Fitting a nanobody to a UPF0033 domain

A methionine sits in a helix just past a loop carrying a tyrosine and a cysteine-proline pair. It marks our site on the target, a UPF0033 domain-containing protein from Pasteurellaceae. Every structure and binding outcome here is a computed prediction, presumably a reasonable guess but never a measurement.

The target: MQHQLDLTQYICPMPVLLTKQALENLPQGHQLIILVNYTSAVKDFELLCKKYNYQLISVESKPDYQKLLIKK

The starting nanobody: QVQLQESGGGLVQAGGSLRLSCAASGRTFSINVMGWFRQAPGKEREFVAAIFIKDGETNYADSVKGRFTISRDNAKNTVYLQMNSLKPEDTAVYYCAAFEIRLYGPGKQYWGQGTQVTVSS

Modelled complex:
């Protein structure tokens, strides 16, 4: 099951904090698409995934935002 | 709609303490996180602290960790910022913020009007 959060308009550090909450509420094995602007560092999402044993599957750089795919 | 109202700002000497309050009203059931940001003259608004409404987890900026504590009153939709060991560099307008997320669409951010905190040396 795949879900999407558009966090492109949130002031930092809220995108990574909200991503953490969203993943905590997902069933195991579900996927979450995260849209963030370029004020968010991909490294912060890598660290989040490492800490909680989530899988950062992909990062796509678009002109105005970044698209991350995370599997719980 | 969510409305946020801060209180508790003021003038305090360095080393002192101050407690800010933020009362939320309106459609508060949709709020996922509440927190505090601050903005000093000529600087960008910066994160201070946040608290998750469902589980009470807290997060702090490194510059305030150990000195500030965010908390909430479950009964009143109110968050507090206890500020101890205040320094002149803590001088800023402090804004309460609330955040809701939505699947498949942009979420929302709500801001209070701000309350001035001035720390004299």
């Amino acid at each position: 099951m795949q879900h999407q959060l558009d966090l492109t308009q949130y002031i930092c550090p809220m995108p990574v904090l909200l991503t953490k909450q969203a993943l905590e509420n997902l069933p195991q094995g579900h996927q979450l698409i995260i849209l963030v602007n370029y004020t968010s560092a991909v490294k912060d999402f890598e660290l989040l995934c490492k800490k909680y044993n989530y899988q950062l599957i992909s990062v796509e750089s678009k002109p105005d935002y970044q698209k991350l795919l995370i599997k719980k | 709609q969510v409305q946020l109202q801060e209180s508790g700002g003021g003038l305090v000497q360095a080393g002192g303490s101050l407690r800010l309050s933020c009362a939320a009203s309106g459609r508060t059931f949709s709020i996922n996180v509440m927190g505090w940001f601050r903005q000093a003259p000529g600087k960008e608004r910066e994160f201070v602290a946040a608290i998750f409404i469902k589980d009470g987890e807290t997060n702090y900026a490194d510059s305030v960790k150990g000195r500030f504590t965010i908390s909430r009153d479950n009964a009143k939709n109110t968050v507090y910022l206890q500020m101890n060991s205040l320094k002149p560099e803590d001088t800023a307008v402090y804004y309460c913020a609330a955040f809701e997320i939505r699947l498949y669409g942009p979420g929302k951010q709500y801001w209070g009007q701000g309350t001035q905190v001035t720390v004299s040396s």

Residues are numbered sequentially along each chain, without an antibody numbering scheme. At the outset, the binder's framework and CDR1 cover the target's Ile11, Pro13 and Met14, CDR2 lies against the helix, and CDR3 runs from Tyr10 to the first strand. Each step mutates the parent sequence, meaning the best binder so far.

Step 1. Problem: If G105Y+G107P were built, would it beat the parent sequence? Solution: Probably not; the two are predicted to be about even. In CDR3, Pro107 settles against the target's Leu5, Leu7, Tyr10 and Leu18, while Tyr105 finds no lasting partner. The binder's Val33 loses target Met14 and its Phe99 loses target Ile11, so gains and losses may cancel.

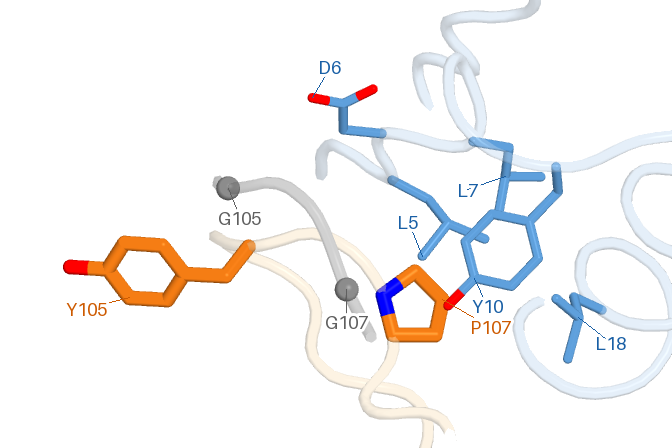
G105Y+G107P near target Leu5, Leu7, Tyr10 and Leu18, with old side chains gray, new ones orange and target residues blue. In every panel, a dashed line is a polar contact in that particular model; the text counts only contacts that most of the models share.

Step 2. Problem: Is N32G predicted to improve on the parent sequence? Solution: No, it comes out roughly equal. Asparagine at this CDR1 position only grazes the target's Gln21, and so does glycine. The side chain apparently contributes little that could be lost.

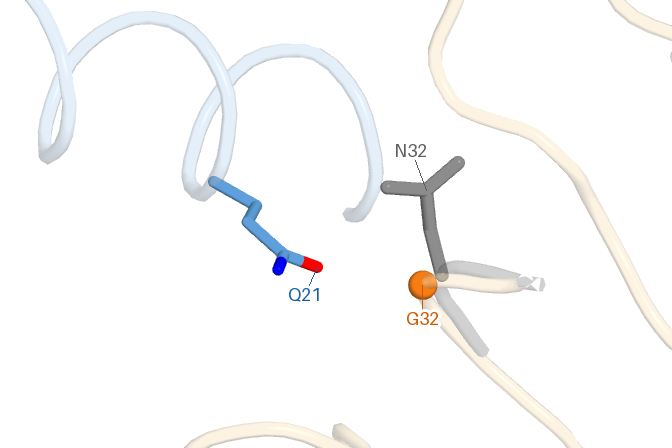
N32G beside target Gln21.

Step 3. Problem: Is Y104N worth synthesizing for tighter binding? Solution: Likely yes; it is predicted to bind better, and it becomes the parent sequence. The CDR3 tyrosine lay against the target's His3 and Gln4 and hydrogen-bonded to the backbone of Gln2. Asparagine gives that up, keeps the backbone pairing with Gln4, and adds a side-chain hydrogen bond to Gln4's backbone. An exposed strand edge offers unpaired polar groups, which a short amide may serve better than a ring.

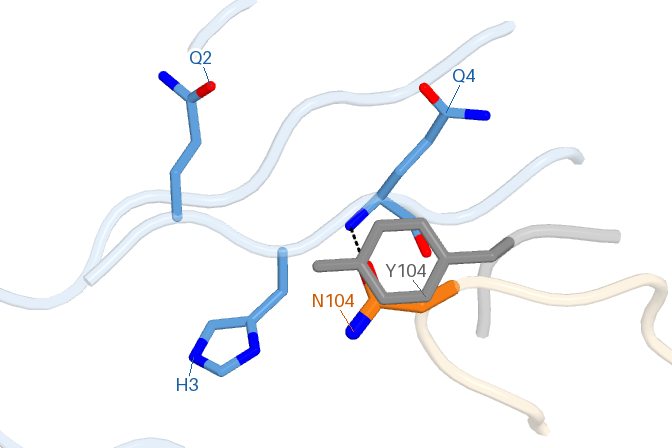
Y104N along target Gln2, His3 and Gln4.

Step 4. Problem: Would I101V+L103I, once made, outdo the parent sequence? Solution: Probably not; it is predicted to fall far short. In CDR3, Val101 keeps the target's Leu18 but trades Gln21 for Leu5, and Ile103 touches target His3 and Leu5 as leucine did. The binder's framework also loses contacts, Arg45 with target Ile11 and Phe47 with target Met14. Small changes of shape may shift the whole fit, but we cannot say which mutation is responsible.

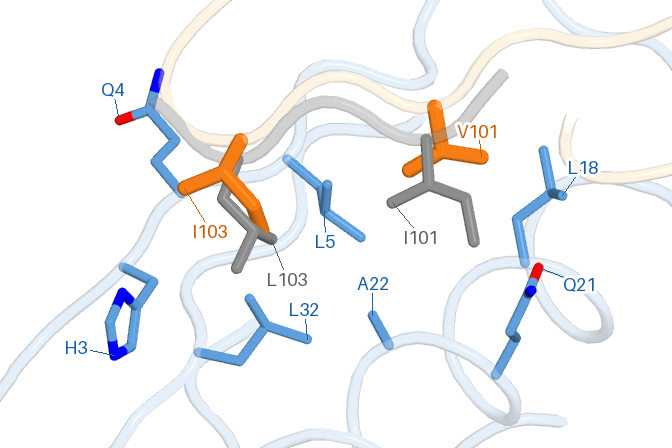
I101V+L103I among target His3, Leu5, Leu18 and Gln21.

Step 5. Problem: Does the prediction make L103M an improvement? Solution: No, a step backward. Methionine keeps the target's Leu5 and reaches Ala22 and Leu32, but leaves His3. Meanwhile binder Phe99 loses target Leu18, and binder Ile101 loses target Gln21. Perhaps this flexible chain gains its reach at the expense of the rest of CDR3.

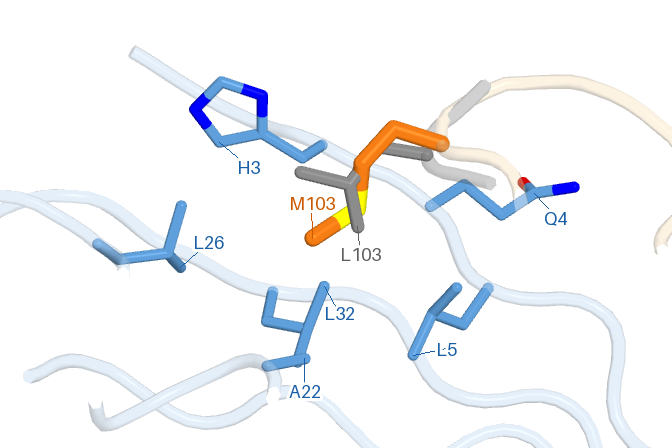
L103M among target His3, Leu5, Ala22 and Leu32.

Step 6. Problem: If tighter binding is the goal, should we make R102W+L103Q? Solution: No, predicted binding is far worse. Arg102 in CDR3 hardly met the target, whereas tryptophan lies against target His3, Leu5 and Ala22. Gln103 holds no stable contact, so the ring has effectively taken over leucine's place. That rearrangement, or a polar residue displaced from a greasy patch, could explain the loss.

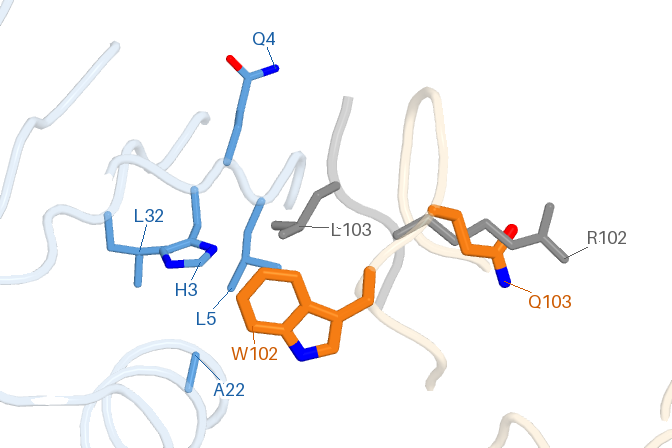
R102W+L103Q near target His3, Leu5 and Ala22, with the old binder laid onto the new pose.

Step 7. Problem: Suppose we build N32D+G105R: would it beat the parent sequence? Solution: Most likely, yes; the prediction improves, and both mutations carry forward. Asp32 still only brushes the target's Gln21, and Arg105, like the glycine before it, has no steady partner. Binder Ile101 newly touches target Ala22, but the contacts do not really explain the gain or assign it to either mutation.

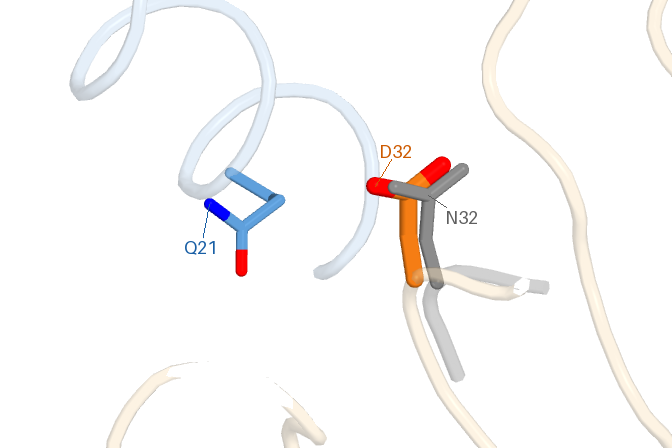
N32D beside target Gln21.

Step 8. Problem: Is K108Y expected to be an advance on the parent sequence? Solution: No, it is predicted to bind worse. Lysine and tyrosine at this CDR3 position both merely skim the target's Tyr10, and nothing else visibly changes. The contacts leave the loss unexplained.

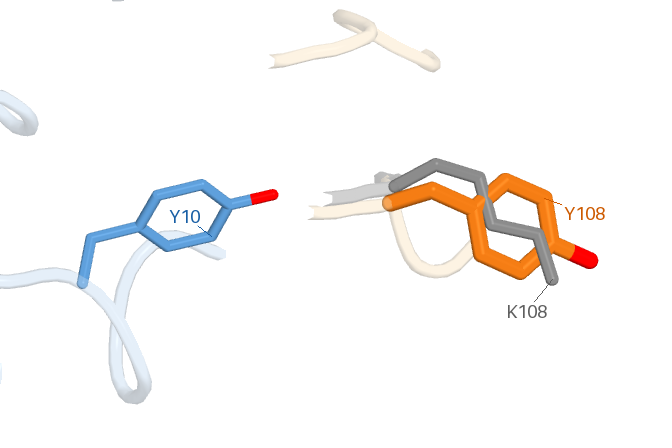
K108Y beside target Tyr10.

Step 9. Problem: Does F99Y+I101G+Q109N merit synthesis as a tighter binder? Solution: No, predicted binding drops sharply. All three lie in CDR3. Asn109 preserves glutamine's contacts with the target's Gln9 backbone and Tyr10, and Tyr99 keeps target Tyr10 and Met14 but loses Leu18. Gly101 abandons isoleucine's packing on target Leu18, Gln21 and Ala22. Uncovering that helix face is a plausible cause, though it is not tested alone.

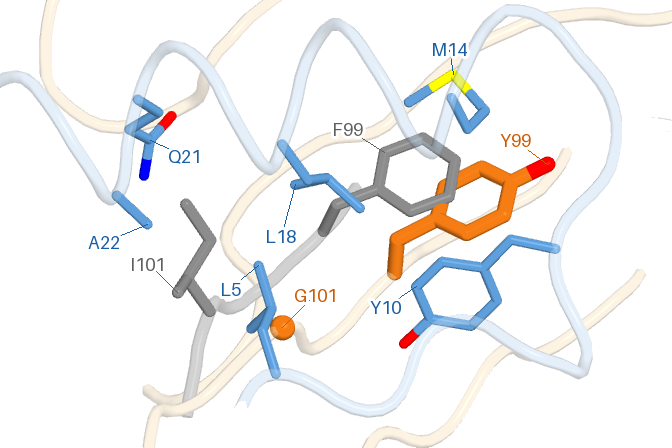
F99Y+I101G near target Tyr10, Met14, Leu18, Gln21 and Ala22.

Step 10. Problem: Were D32N+V33L+I101N built, would it surpass the parent sequence? Solution: Probably not; it is predicted to trail by a wide margin. In CDR1, Asn32 hydrogen-bonds to the target's Gln21, and Leu33 adds target Leu17 to valine's Met14 and Leu18. Asn101 leaves target Gln21 and Ala22 to sit against Leu5 and Leu18, bonding to the latter's backbone. Burying an amide among leucines may cost more than the new bonds repay, and the framework's Arg45 and Trp111 also lose target Ile11.

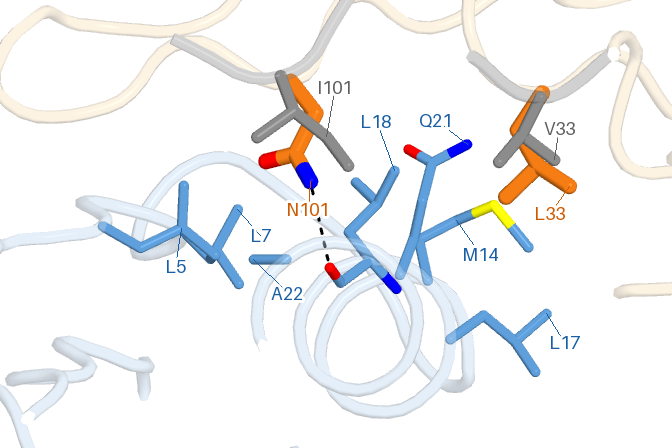
V33L+I101N among target Leu5, Met14, Leu17, Leu18 and Gln21.

Step 11. Problem: Is V33I+I101V+L103Y predicted to be an improvement? Solution: Yes, and it becomes the parent sequence. Ile33 covers the target's Leu17 as well as Met14 and Leu18, while Val101 keeps target Gln21 and Ala22 but releases Leu18. Tyr103 retains target His3 and Leu5, extends to Ala22, Leu26 and Leu32, and hydrogen-bonds to the Ala22 backbone. A rigid ring with a polar tip plausibly suits this groove between strand and helix, though the three mutations share the credit. I101V also featured in the loss at step 4, so its partners seem to matter.

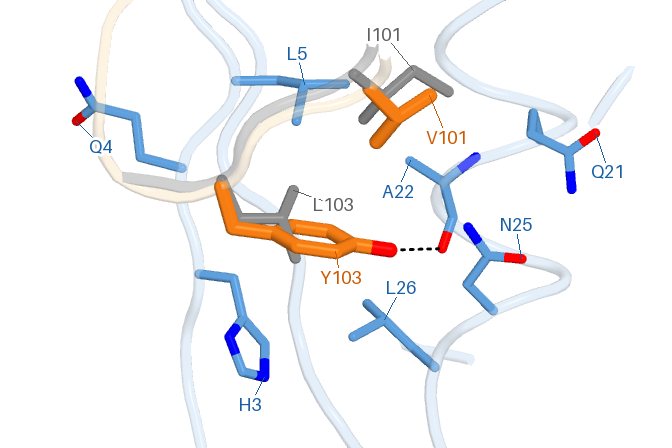
I101V+L103Y among target His3, Leu5, Gln21, Ala22 and Leu26.

Step 12. Problem: Is E57D worth making in pursuit of tighter binding? Solution: Probably not; predicted binding looks unchanged. Both acids form a salt bridge from CDR2 to the target's Lys20, whose long, flexible side chain can presumably accommodate either length.

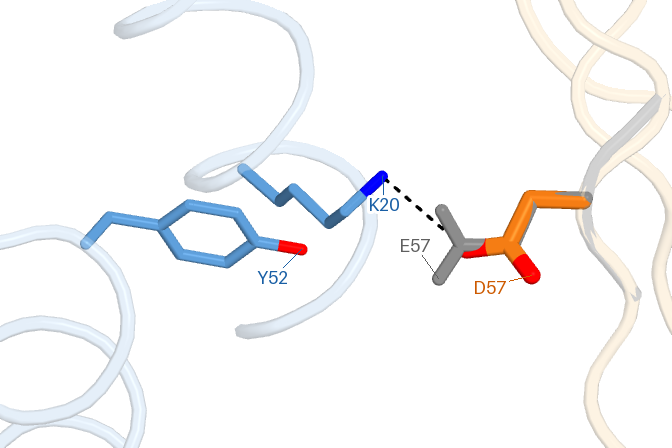
E57D near target Lys20 and Tyr52.

Step 13. Problem: If we built F99V, would it beat the parent sequence? Solution: Probably not; it is predicted to be far weaker. Valine still touches the target's Tyr10 and Met14, and even adds Leu18. However, binder Arg45, Val101 and Tyr103 lose target Ile11, Gln21 and Leu32, respectively. The ring's bulk probably fills space and props up the surrounding interface in a way that valine cannot.

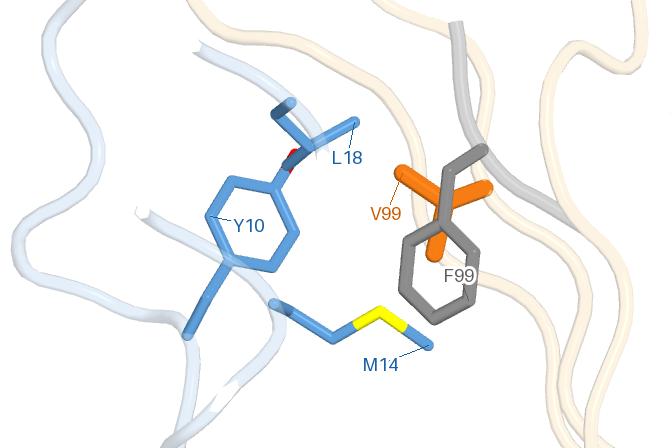
F99V against target Tyr10, Met14 and Leu18.

Step 14. Problem: Does D32E+F99Y+N104S improve on the parent sequence in the prediction? Solution: No, they are roughly equal. The longer Glu32 hydrogen-bonds to the target's Gln21 and Asn25, and Tyr99 keeps an aromatic ring on target Tyr10 and Met14 while adding Leu18. Ser104 forfeits asparagine's bonds to target Gln4, and binder Tyr103 slips off target Ala22 and Leu32. Gains along the helix may offset losses at the CDR3 tip.

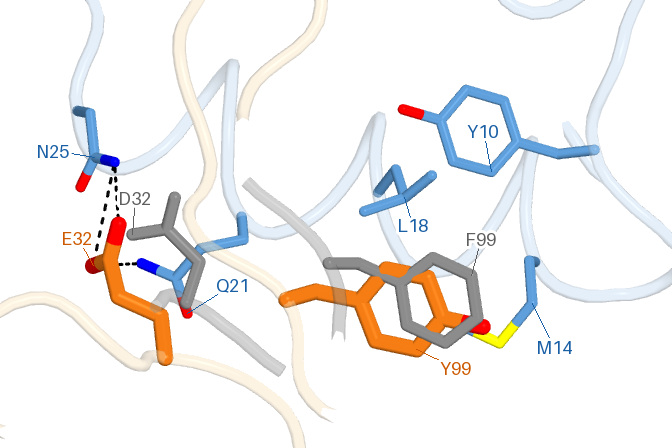
D32E+F99Y near target Tyr10, Met14, Leu18, Gln21 and Asn25.

Step 15. Problem: Would I33D+F99V+Y103Q repay synthesis with tighter binding? Solution: No, it is predicted to bind far worse, and in a different pose. Asp33 leaves the target's Met14, Leu17 and Leu18 for Ile11, Val99 moves to target Gln9 and Ile11, and Gln103 has no lasting contact. Removing so much hydrophobic surface at once probably leaves too little to hold the original arrangement.

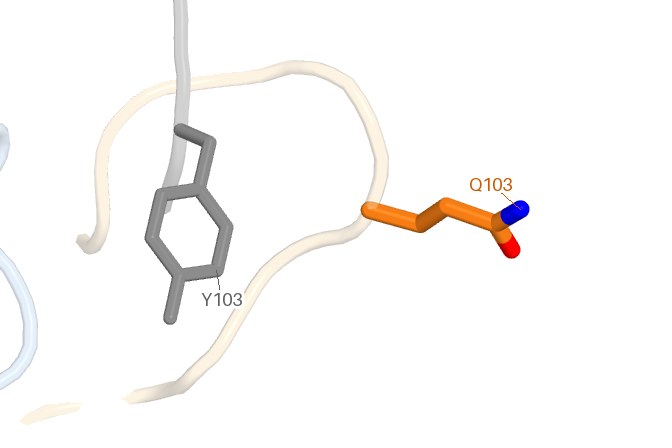
Y103Q with the old binder laid onto the new pose, where no target residue is close enough to be drawn.

Step 16. Problem: Assuming I33S+G107Y were made, would it outperform the parent sequence? Solution: Probably not; the predicted loss is large. Tyr107 gains packing on the target's Gln9 and Tyr10, where glycine scarcely touched. Ser33, small and polar, loses target Leu17 and only grazes Met14 and Leu18. The uncovered hydrophobic patch is a likely culprit, although the added ring could contribute.

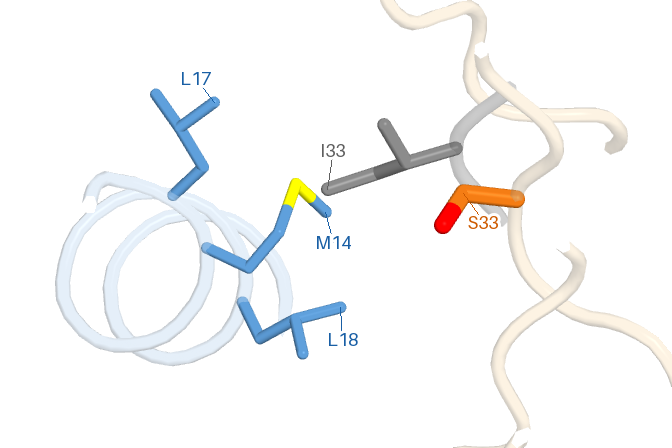
I33S facing target Met14, Leu17 and Leu18.

Step 17. Problem: Is D55S predicted to be an improvement on the parent sequence? Solution: No, about equal. Asp55 in CDR2 sits near the target's Glu24, a like charge, and serine removes that pairing without making a steady contact of its own. The repulsion is presumably mild, perhaps screened by water.

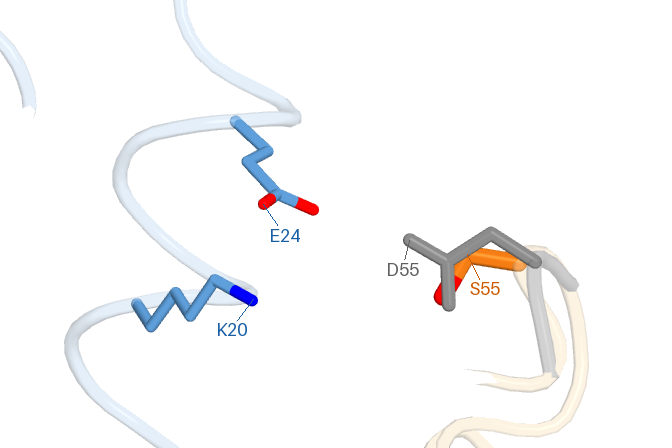
D55S near target Lys20 and Glu24.

The best design comes from step 11 and carries N32D+V33I+I101V+L103Y+Y104N+G105R. It is predicted to bind far better than the starting nanobody, with a confidently modelled interface.

Its sequence: QVQLQESGGGLVQAGGSLRLSCAASGRTFSIDIMGWFRQAPGKEREFVAAIFIKDGETNYADSVKGRFTISRDNAKNTVYLQMNSLKPEDTAVYYCAAFEVRYNRPGKQYWGQGTQVTVSS

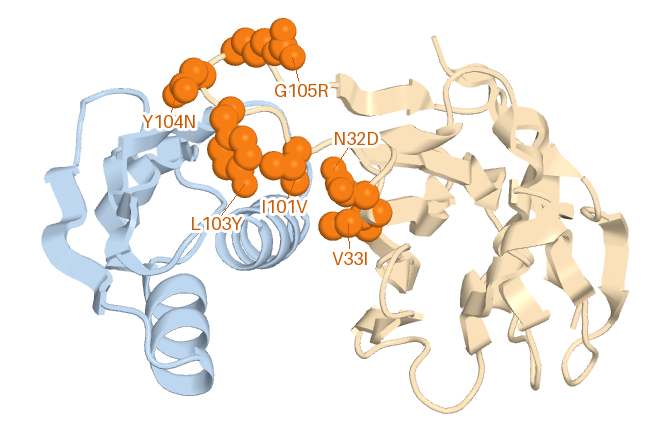
The final complex, with the target pale blue, the binder pale orange and side chains that differ from the start as orange spheres.

What does this target want from a binder? The predictions favor hydrophobic cover for its helix and the preceding loop. That means an aromatic ring at binder position 99 against target Tyr10 and Met14, and an aliphatic residue such as Ile33 over target Met14, Leu17 and Leu18. Binder position 101 does best with isoleucine or valine against the helix, depending on its neighbors. Tyr103 is favored in the groove lined by target His3, Leu5, Ala22, Leu26 and Leu32, though it arrived with other mutations.

Around this core, the predictions favor binder Asn104 bonded to the backbone of target Gln4, and accept either acid at binder position 57 opposite target Lys20. Binder Phe37, Arg45, Phe47 and Phe52 also carry the modelled interface but were never varied. The predictions weigh against valine at binder position 99, methionine at 103 and tyrosine at 108, and against combinations that put glycine or a small or amide-bearing polar residue at 33, 101 or 103. New contacts are a poor guide when the rest of the binder loosens to make them.